# Nanobody substitutions against a mannitol-specific enzyme IIA

The target is the mannitol-specific phosphotransferase enzyme IIA component from Bacillota.

Target sequence: MNISNECTYFNLDSMQKMEAIKLAGEKLLENGFIEEAYIQSMLDKEKTDLTYIGNGIAIPHGLNDAKQYVKKSGIVLLHFPEGIDYDENKVFLMIGIAGKDDDHLEILQDIAIKLSEMDFVNSLLSSETKEEFITLFNS

Starting nanobody, numbered sequentially: QVQLQESGGGLVQAGGSLRLSCAASGSTIRRALAGWYRQAPGKQREFVAISDSDDTKYAGSVKGRFTISRDNAKNTVYLQMNSLEPEDTAVYYCNVVTQQGVYWGQGTQVTVSA

Structure prediction before any mutation:
């Protein structure tokens, strides 16, 4: 999964967990991936399990029954250099995910596997510019 | 710590079947993203199948022949492999994404002879 400059939000100030998830949803909406109703589903999903996946990474996405509100598959990437409190963890990279039809499974898996190696994540977080970050993420 | 243990691999003739198991400990798989990958000698690891609680997706080369399933009570993910071909020969790896992180099993060898 490749990301674009328009879908990358680099060097964001820290904020509350639920504010960050809502921001990810708003950016998915602004980039044409979802209808507004998907954002509430992302917030509802966070009340269950499986948005934090280790290594300072969160992958907020909607409930499976909200797929009808996805217009096209895509991701947005939010970089928090100082981290945000995410329950008992700290998140430095939040990836909002919208998958049309069955695409969400493949997108979730690809991202989780790509970011499972701590050395790679540390390299991403050490990026000094948005261009460096995007180039490394797409490598 | 989450640990995954694959089993069920072996040698089978073309046209045969095998069922792989991936038993998880240290975390529940109930809401986990779980899948199977494989790596043939000299090739990169490739996607085979993935599921969450509601949906599944398969690689085109295995669709219709392989079925991923899970048994939450046994905390185990399965891959039923039917109509096996020599090209299915590989080490098969279980992958599970949980709230604790992303985990891989050690792999189980599947060898399909002509």

All structures and binding outcomes described here are computed predictions, not measurements.

## Candidate 1: p.Ala34Val/p.Asp52Leu

What happens with valine in the binder's CDR1 loop and leucine in CDR2?

Result: The pair is predicted to be harmful. Binder Ala34 has no consistent target contact, while Asp52 hydrogen-bonds to target Asn64 and rests against Leu105. Leucine cannot form that bond, a possible cause, but the candidate has no reliable pose to inspect. The starting design remains the template for further substitutions.

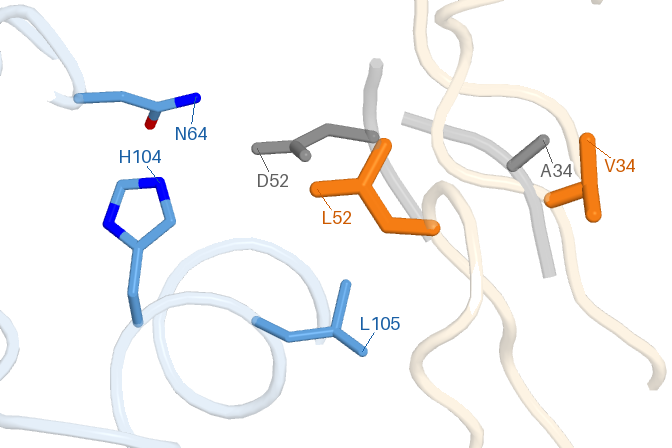
The p.Ala34Val/p.Asp52Leu substitutions, old side chains gray and new ones orange, with target Asn64, His104 and Leu105 in blue. Only one of the repeated predictions is pictured each time, with dashes for its possible hydrogen bonds; the discussion ignores those that don't recur across predictions.

## Candidate 2: p.Gly101Leu

How does leucine fare in place of a CDR3 glycine?

Result: The calculation strongly disfavors it. Binder Gly101 only grazes target Ile53, yet with leucine the nanobody cannot be placed with confidence. The loop may need glycine's small size or unusual backbone freedom.

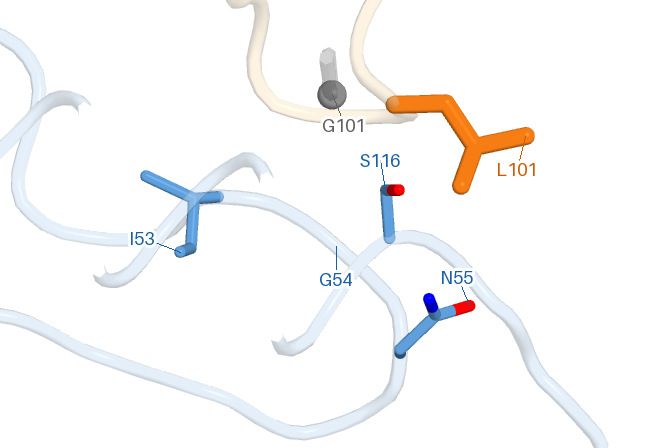
The p.Gly101Leu site with target Ile53, Gly54, Asn55 and Ser116.

## Candidate 3: p.Asp54Glu/p.Thr98Ile

What follows from a longer acid in CDR2 and isoleucine in CDR3?

Result: The pair is predicted to be harmless, with no advantage, so the template stays. Binder Glu54 keeps aspartate's contact with target Asn64 and adds a hydrogen bond. Binder residue 98 skims target Tyr52 and Ile53 either way. Elsewhere, binder Leu33 gains contact with target Leu105, and binder Val97 loses target Ile53.

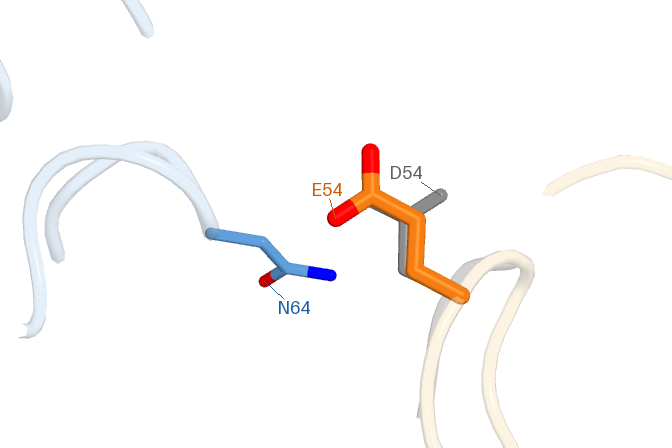
The p.Asp54Glu site with target Asn64.

## Candidate 4: p.Ile50Arg

What does a positive charge do at this CDR2 position?

Result: Arginine is disfavored by the calculation. Binder Ile50 lies against target Leu105 and Gln109, on a helix. The candidate yields no dependable pose, but a long, charged side chain probably suits this partly nonpolar patch poorly.

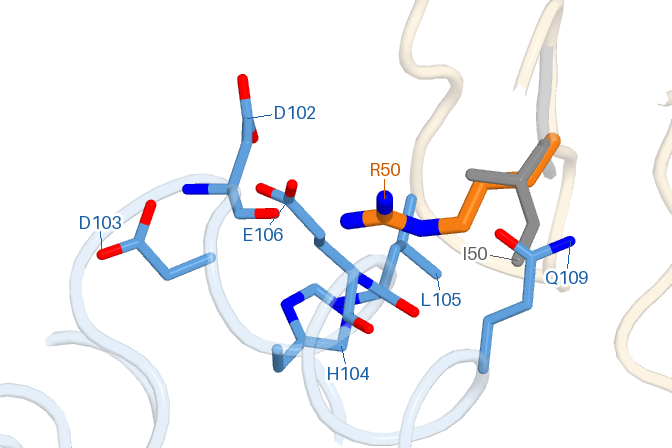
The p.Ile50Arg variant overlaid on the template's pose, with target Asp102 through Glu106 and Gln109.

## Candidate 5: p.Arg30Ser/p.Asp55Met

What is the effect of removing a charge from each of CDR1 and CDR2?

Result: The combination is predicted to be helpful and becomes the template. Binder residue 30 has no lasting target contact in either form. Binder Asp55 forms a salt bridge with target Lys67 and touches His104 and Leu105, but sits near the target's negative Asp102. Met55 instead packs against target Asn64, Lys67, Asp102 and His104. Relief of repulsion may outweigh the lost bridge, though neither substitution is tested alone.

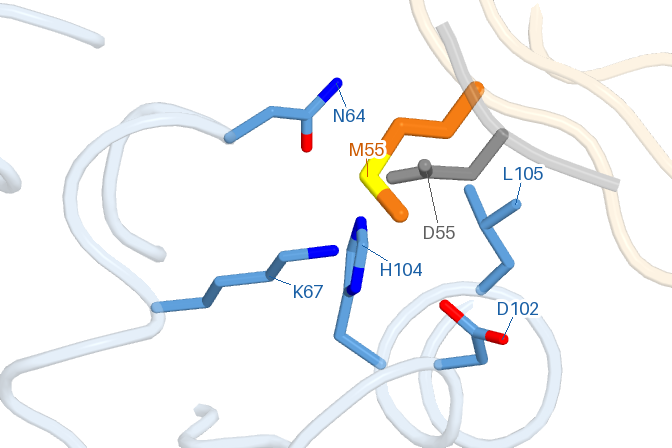
The p.Asp55Met site with target Asn64, Lys67, Asp102, His104 and Leu105.

## Candidate 6: p.Ile50Val/p.Thr56Phe

What if one CDR2 side chain shrinks while another grows?

Result: The calculation favors the pair, and both carry forward. Binder Val50 keeps isoleucine's contacts with target Leu105 and Gln109, while binder Phe56, like threonine, only brushes Leu105. In the framework, Tyr37 gains a hydrogen bond to target Asp110, and Phe47 meets target Glu106. The smaller valine may let the helix settle closer.

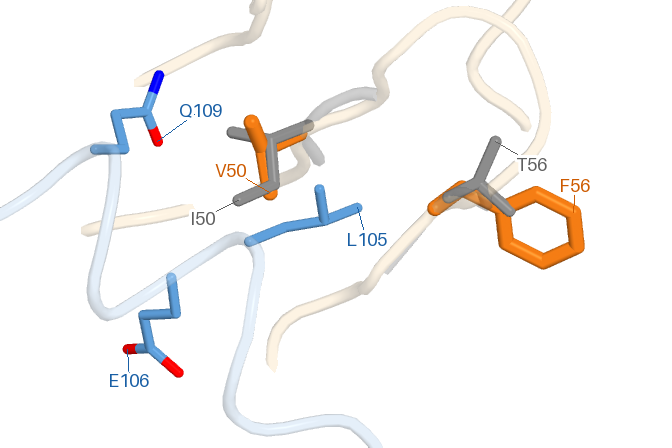
The p.Ile50Val/p.Thr56Phe sites with target Leu105, Glu106 and Gln109.

## Candidate 7: p.Gln100Tyr

How does an aromatic ring compare with glutamine in CDR3?

Result: Tyrosine is predicted to be harmful. Neither residue contacts the target consistently, so direct contacts offer no explanation. Binder Val102 loses its contact with target Ile113, which may reflect a shifted loop.

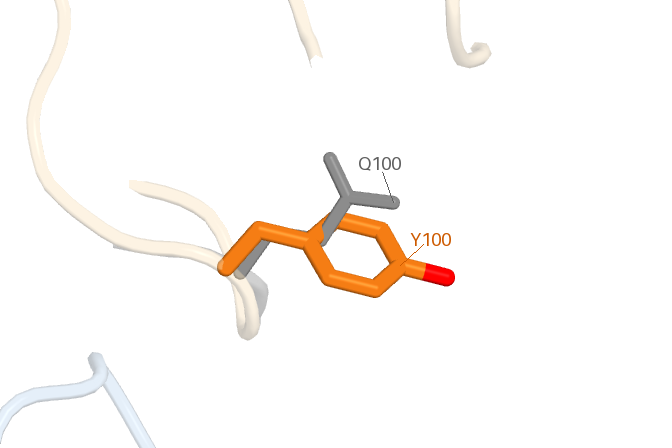
The p.Gln100Tyr site, with no target residue near enough to draw.

## Candidate 8: p.Val50Ile/p.Gly101Val

What comes of restoring the CDR2 isoleucine while adding valine to CDR3?

Result: This pair is strongly disfavored by the calculation. In the template, Val50 sits against target Leu105 and Gln109, and Gly101 grazes target Ile53. The candidate has no trustworthy pose. Losing glycine is a plausible cause given candidate 2, but isoleucine may contribute.

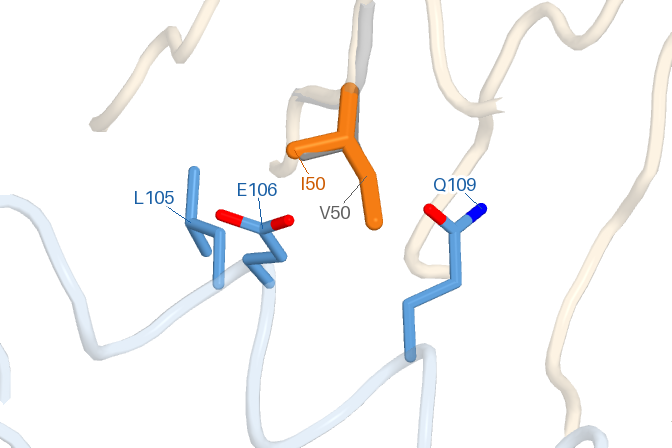
The p.Val50Ile substitution overlaid on the template's pose, with target Leu105, Glu106 and Gln109.

## Candidate 9: p.Asn95Phe

What happens when phenylalanine replaces asparagine at the start of CDR3?

Result: The substitution is predicted to be helpful and joins the template. Binder Asn95 hydrogen-bonds to target Gln109 and touches Ile113, whereas the ring packs against both. Binder Tyr37 loses its hydrogen bonds to target Gln109 and Asp110, and binder Phe47 trades target Glu106 for Gln109. Broad nonpolar coverage of this helix appears to be worth more than those bonds.

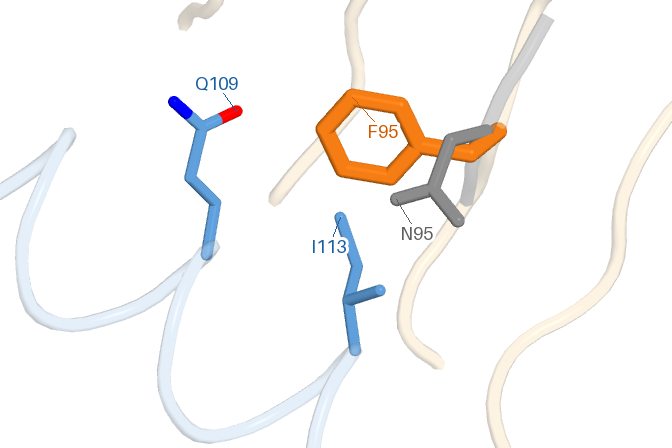
The p.Asn95Phe site with target Gln109 and Ile113.

## Candidate 10: p.Asp52Leu

How does this CDR2 leucine behave on its own?

Result: It is predicted to be very harmful. Binder Asp52's hydrogen bond to target Asn64 and contact with Leu105 disappear, and the nanobody adopts another pose, with Leu52 against target Gln109. The aspartate probably helps set the binding orientation.

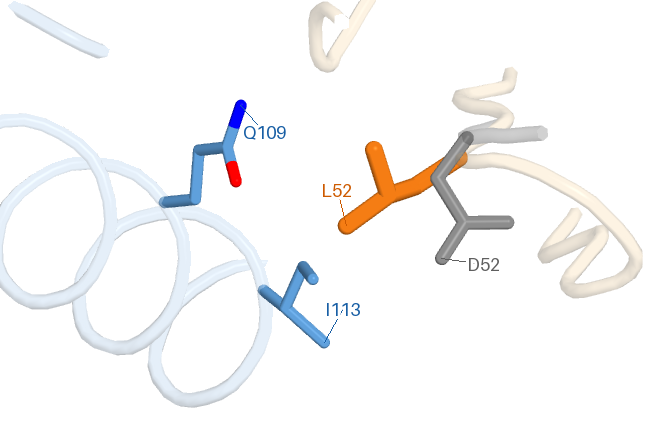
The p.Asp52Leu site with target Gln109 and Ile113, the template overlaid on the candidate's pose.

## Candidate 11: p.Phe95Leu/p.Gln100Tyr

What if CDR3 gives up one ring and acquires another?

Result: The calculation disfavors this by a wide margin. Binder Leu95 keeps target Ile113 but loses Gln109, although binder Tyr37 regains its bond to Gln109 and binder Arg31 adds packing against target Asp49. Leucine may cover the helix less well than a ring, but Tyr100, already disfavored alone, could share the blame.

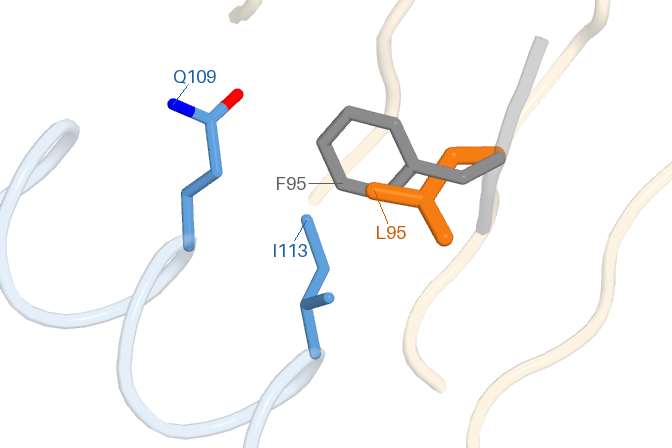
The p.Phe95Leu site with target Gln109 and Ile113.

## Candidate 12: p.Val50Leu/p.Val102Ile

What does enlarging a valine in both CDR2 and CDR3 do?

Result: Together, these are predicted to be very harmful. In the template, Val50 meets target Leu105 and Gln109, and Val102 meets target Ala112 and Ser116. No convincing pose emerges for the candidate, perhaps because one or both sites lack room.

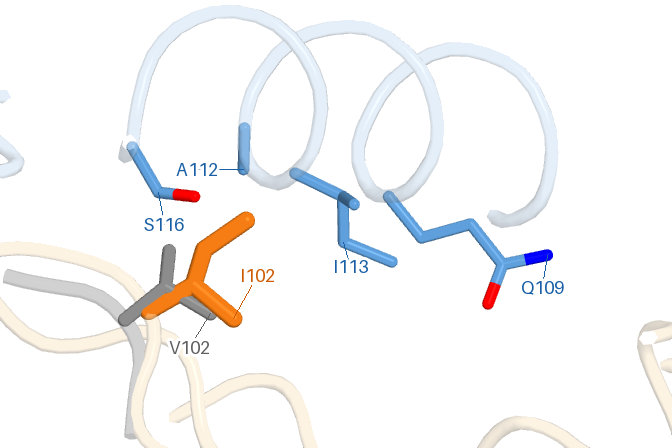
The p.Val102Ile substitution overlaid on the template's pose, with target Gln109, Ala112, Ile113 and Ser116.

## Candidate 13: p.Val50Ile

How does the original CDR2 isoleucine fare when restored alone?

Result: It is disfavored by the calculation. Both side chains touch target Leu105 and Gln109. Binder Arg31 gains packing against target Asp49 and binder Tyr37 bonds to target Gln109, but binder Phe95 loses target Ile113. The extra carbon may disturb the fit along the helix, supporting a role for valine in candidate 6.

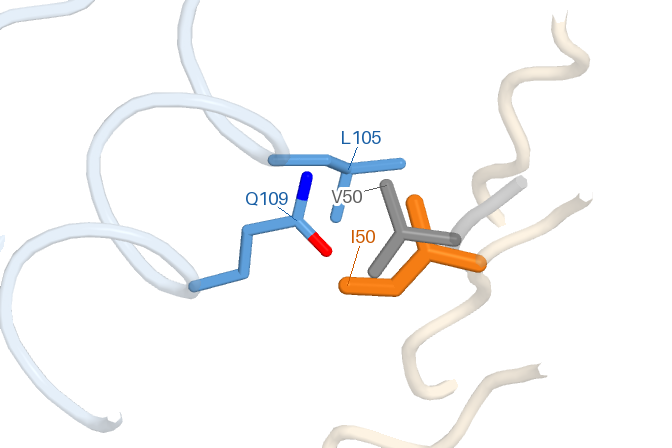
The p.Val50Ile site with target Leu105 and Gln109.

## Candidate 14: p.Phe56Ser/p.Gly101Trp

What follows from serine in CDR2 and tryptophan in CDR3?

Result: The calculation heavily disfavors the combination. In the template, Phe56 lightly touches target Leu105, and Gly101 skims target Ile53 and Gly54. The candidate's placement is uncertain. This resembles the other Gly101 replacements, although serine's share is unknown.

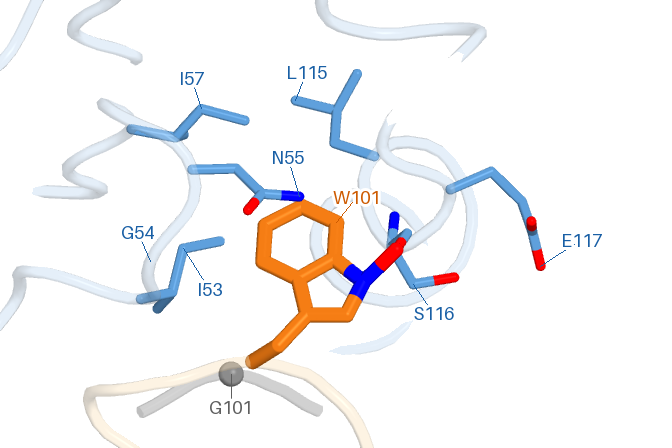
The p.Gly101Trp site with target residues including Ile53, Gly54 and Ser116.

## Candidate 15: p.Arg31Lys

How does lysine compare with arginine in CDR1?

Result: The exchange is predicted to be harmless but no improvement, and is not kept. Binder Lys31 preserves the salt bridge to target Asp49 and also packs against it, while binder Met55 gains contact with target Lys67. Either positive side chain seems to serve.

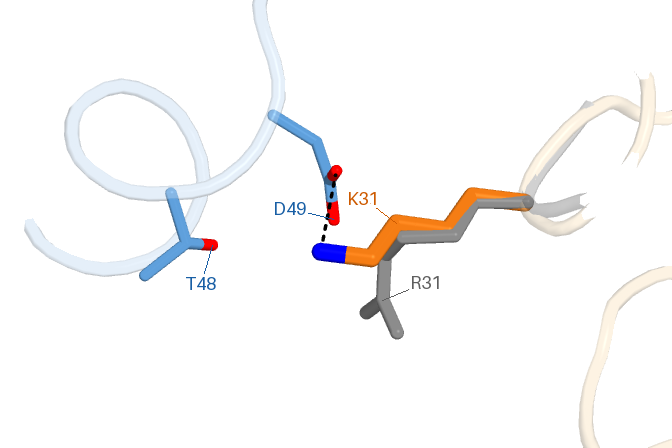
The p.Arg31Lys site with target Thr48 and Asp49.

## Candidate 16: p.Phe56Thr/p.Val102Thr

What happens with a threonine in each of CDR2 and CDR3?

Result: The calculation neither favors nor disfavors the pair, leaving the template unchanged. Binder Thr56 brushes target Asp102 as well as Leu105. Binder Thr102 keeps valine's contact with target Ser116 and replaces packing against Ala112 with a hydrogen bond to its backbone. Threonine's valine-like size may explain the tolerance, and the Phe56 ring appears dispensable.

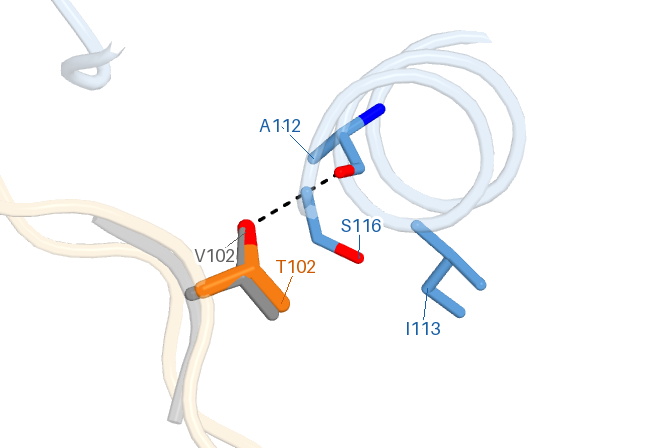
The p.Val102Thr site with target Ala112, Ile113 and Ser116.

## The resulting design

Candidate 9 is the best overall, strongly favored over the start by the calculation, and its interface is confidently predicted. It carries p.Arg30Ser/p.Ile50Val/p.Asp55Met/p.Thr56Phe/p.Asn95Phe.

Final sequence: QVQLQESGGGLVQAGGSLRLSCAASGSTISRALAGWYRQAPGKQREFVAVSDSDMFKYAGSVKGRFTISRDNAKNTVYLQMNSLEPEDTAVYYCFVVTQQGVYWGQGTQVTVSA

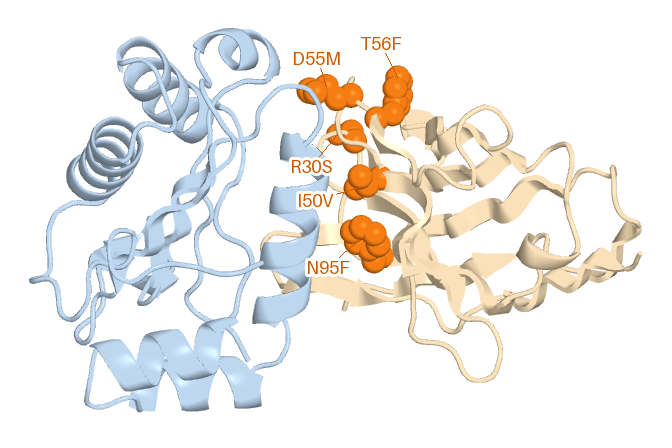
The final complex, target pale blue and binder pale orange, with side chains that differ from the start as orange spheres.

## What this target wants from a binder

The predictions favor a close, largely nonpolar fit along the target helix from Leu105 to Ser116, supplied by binder Leu33, Tyr37, Phe47, Val50, Phe95, Val97, Val102 and Trp104. They prefer a small valine at binder position 50 and an aromatic ring at 95, and accept valine or threonine at 102.

Around that core, they favor binder Asp52 hydrogen-bonded to target Asn64, and accept either arginine or lysine at binder position 31, opposite target Asp49. Uncharged methionine probably suits binder position 55, though it is tested only in a pair.

The changes predicted to be harmful in the binder are residues larger than valine at 50, leucine at 52, tyrosine at 100, and every tested candidate that replaces Gly101, despite how little that glycine touches the target.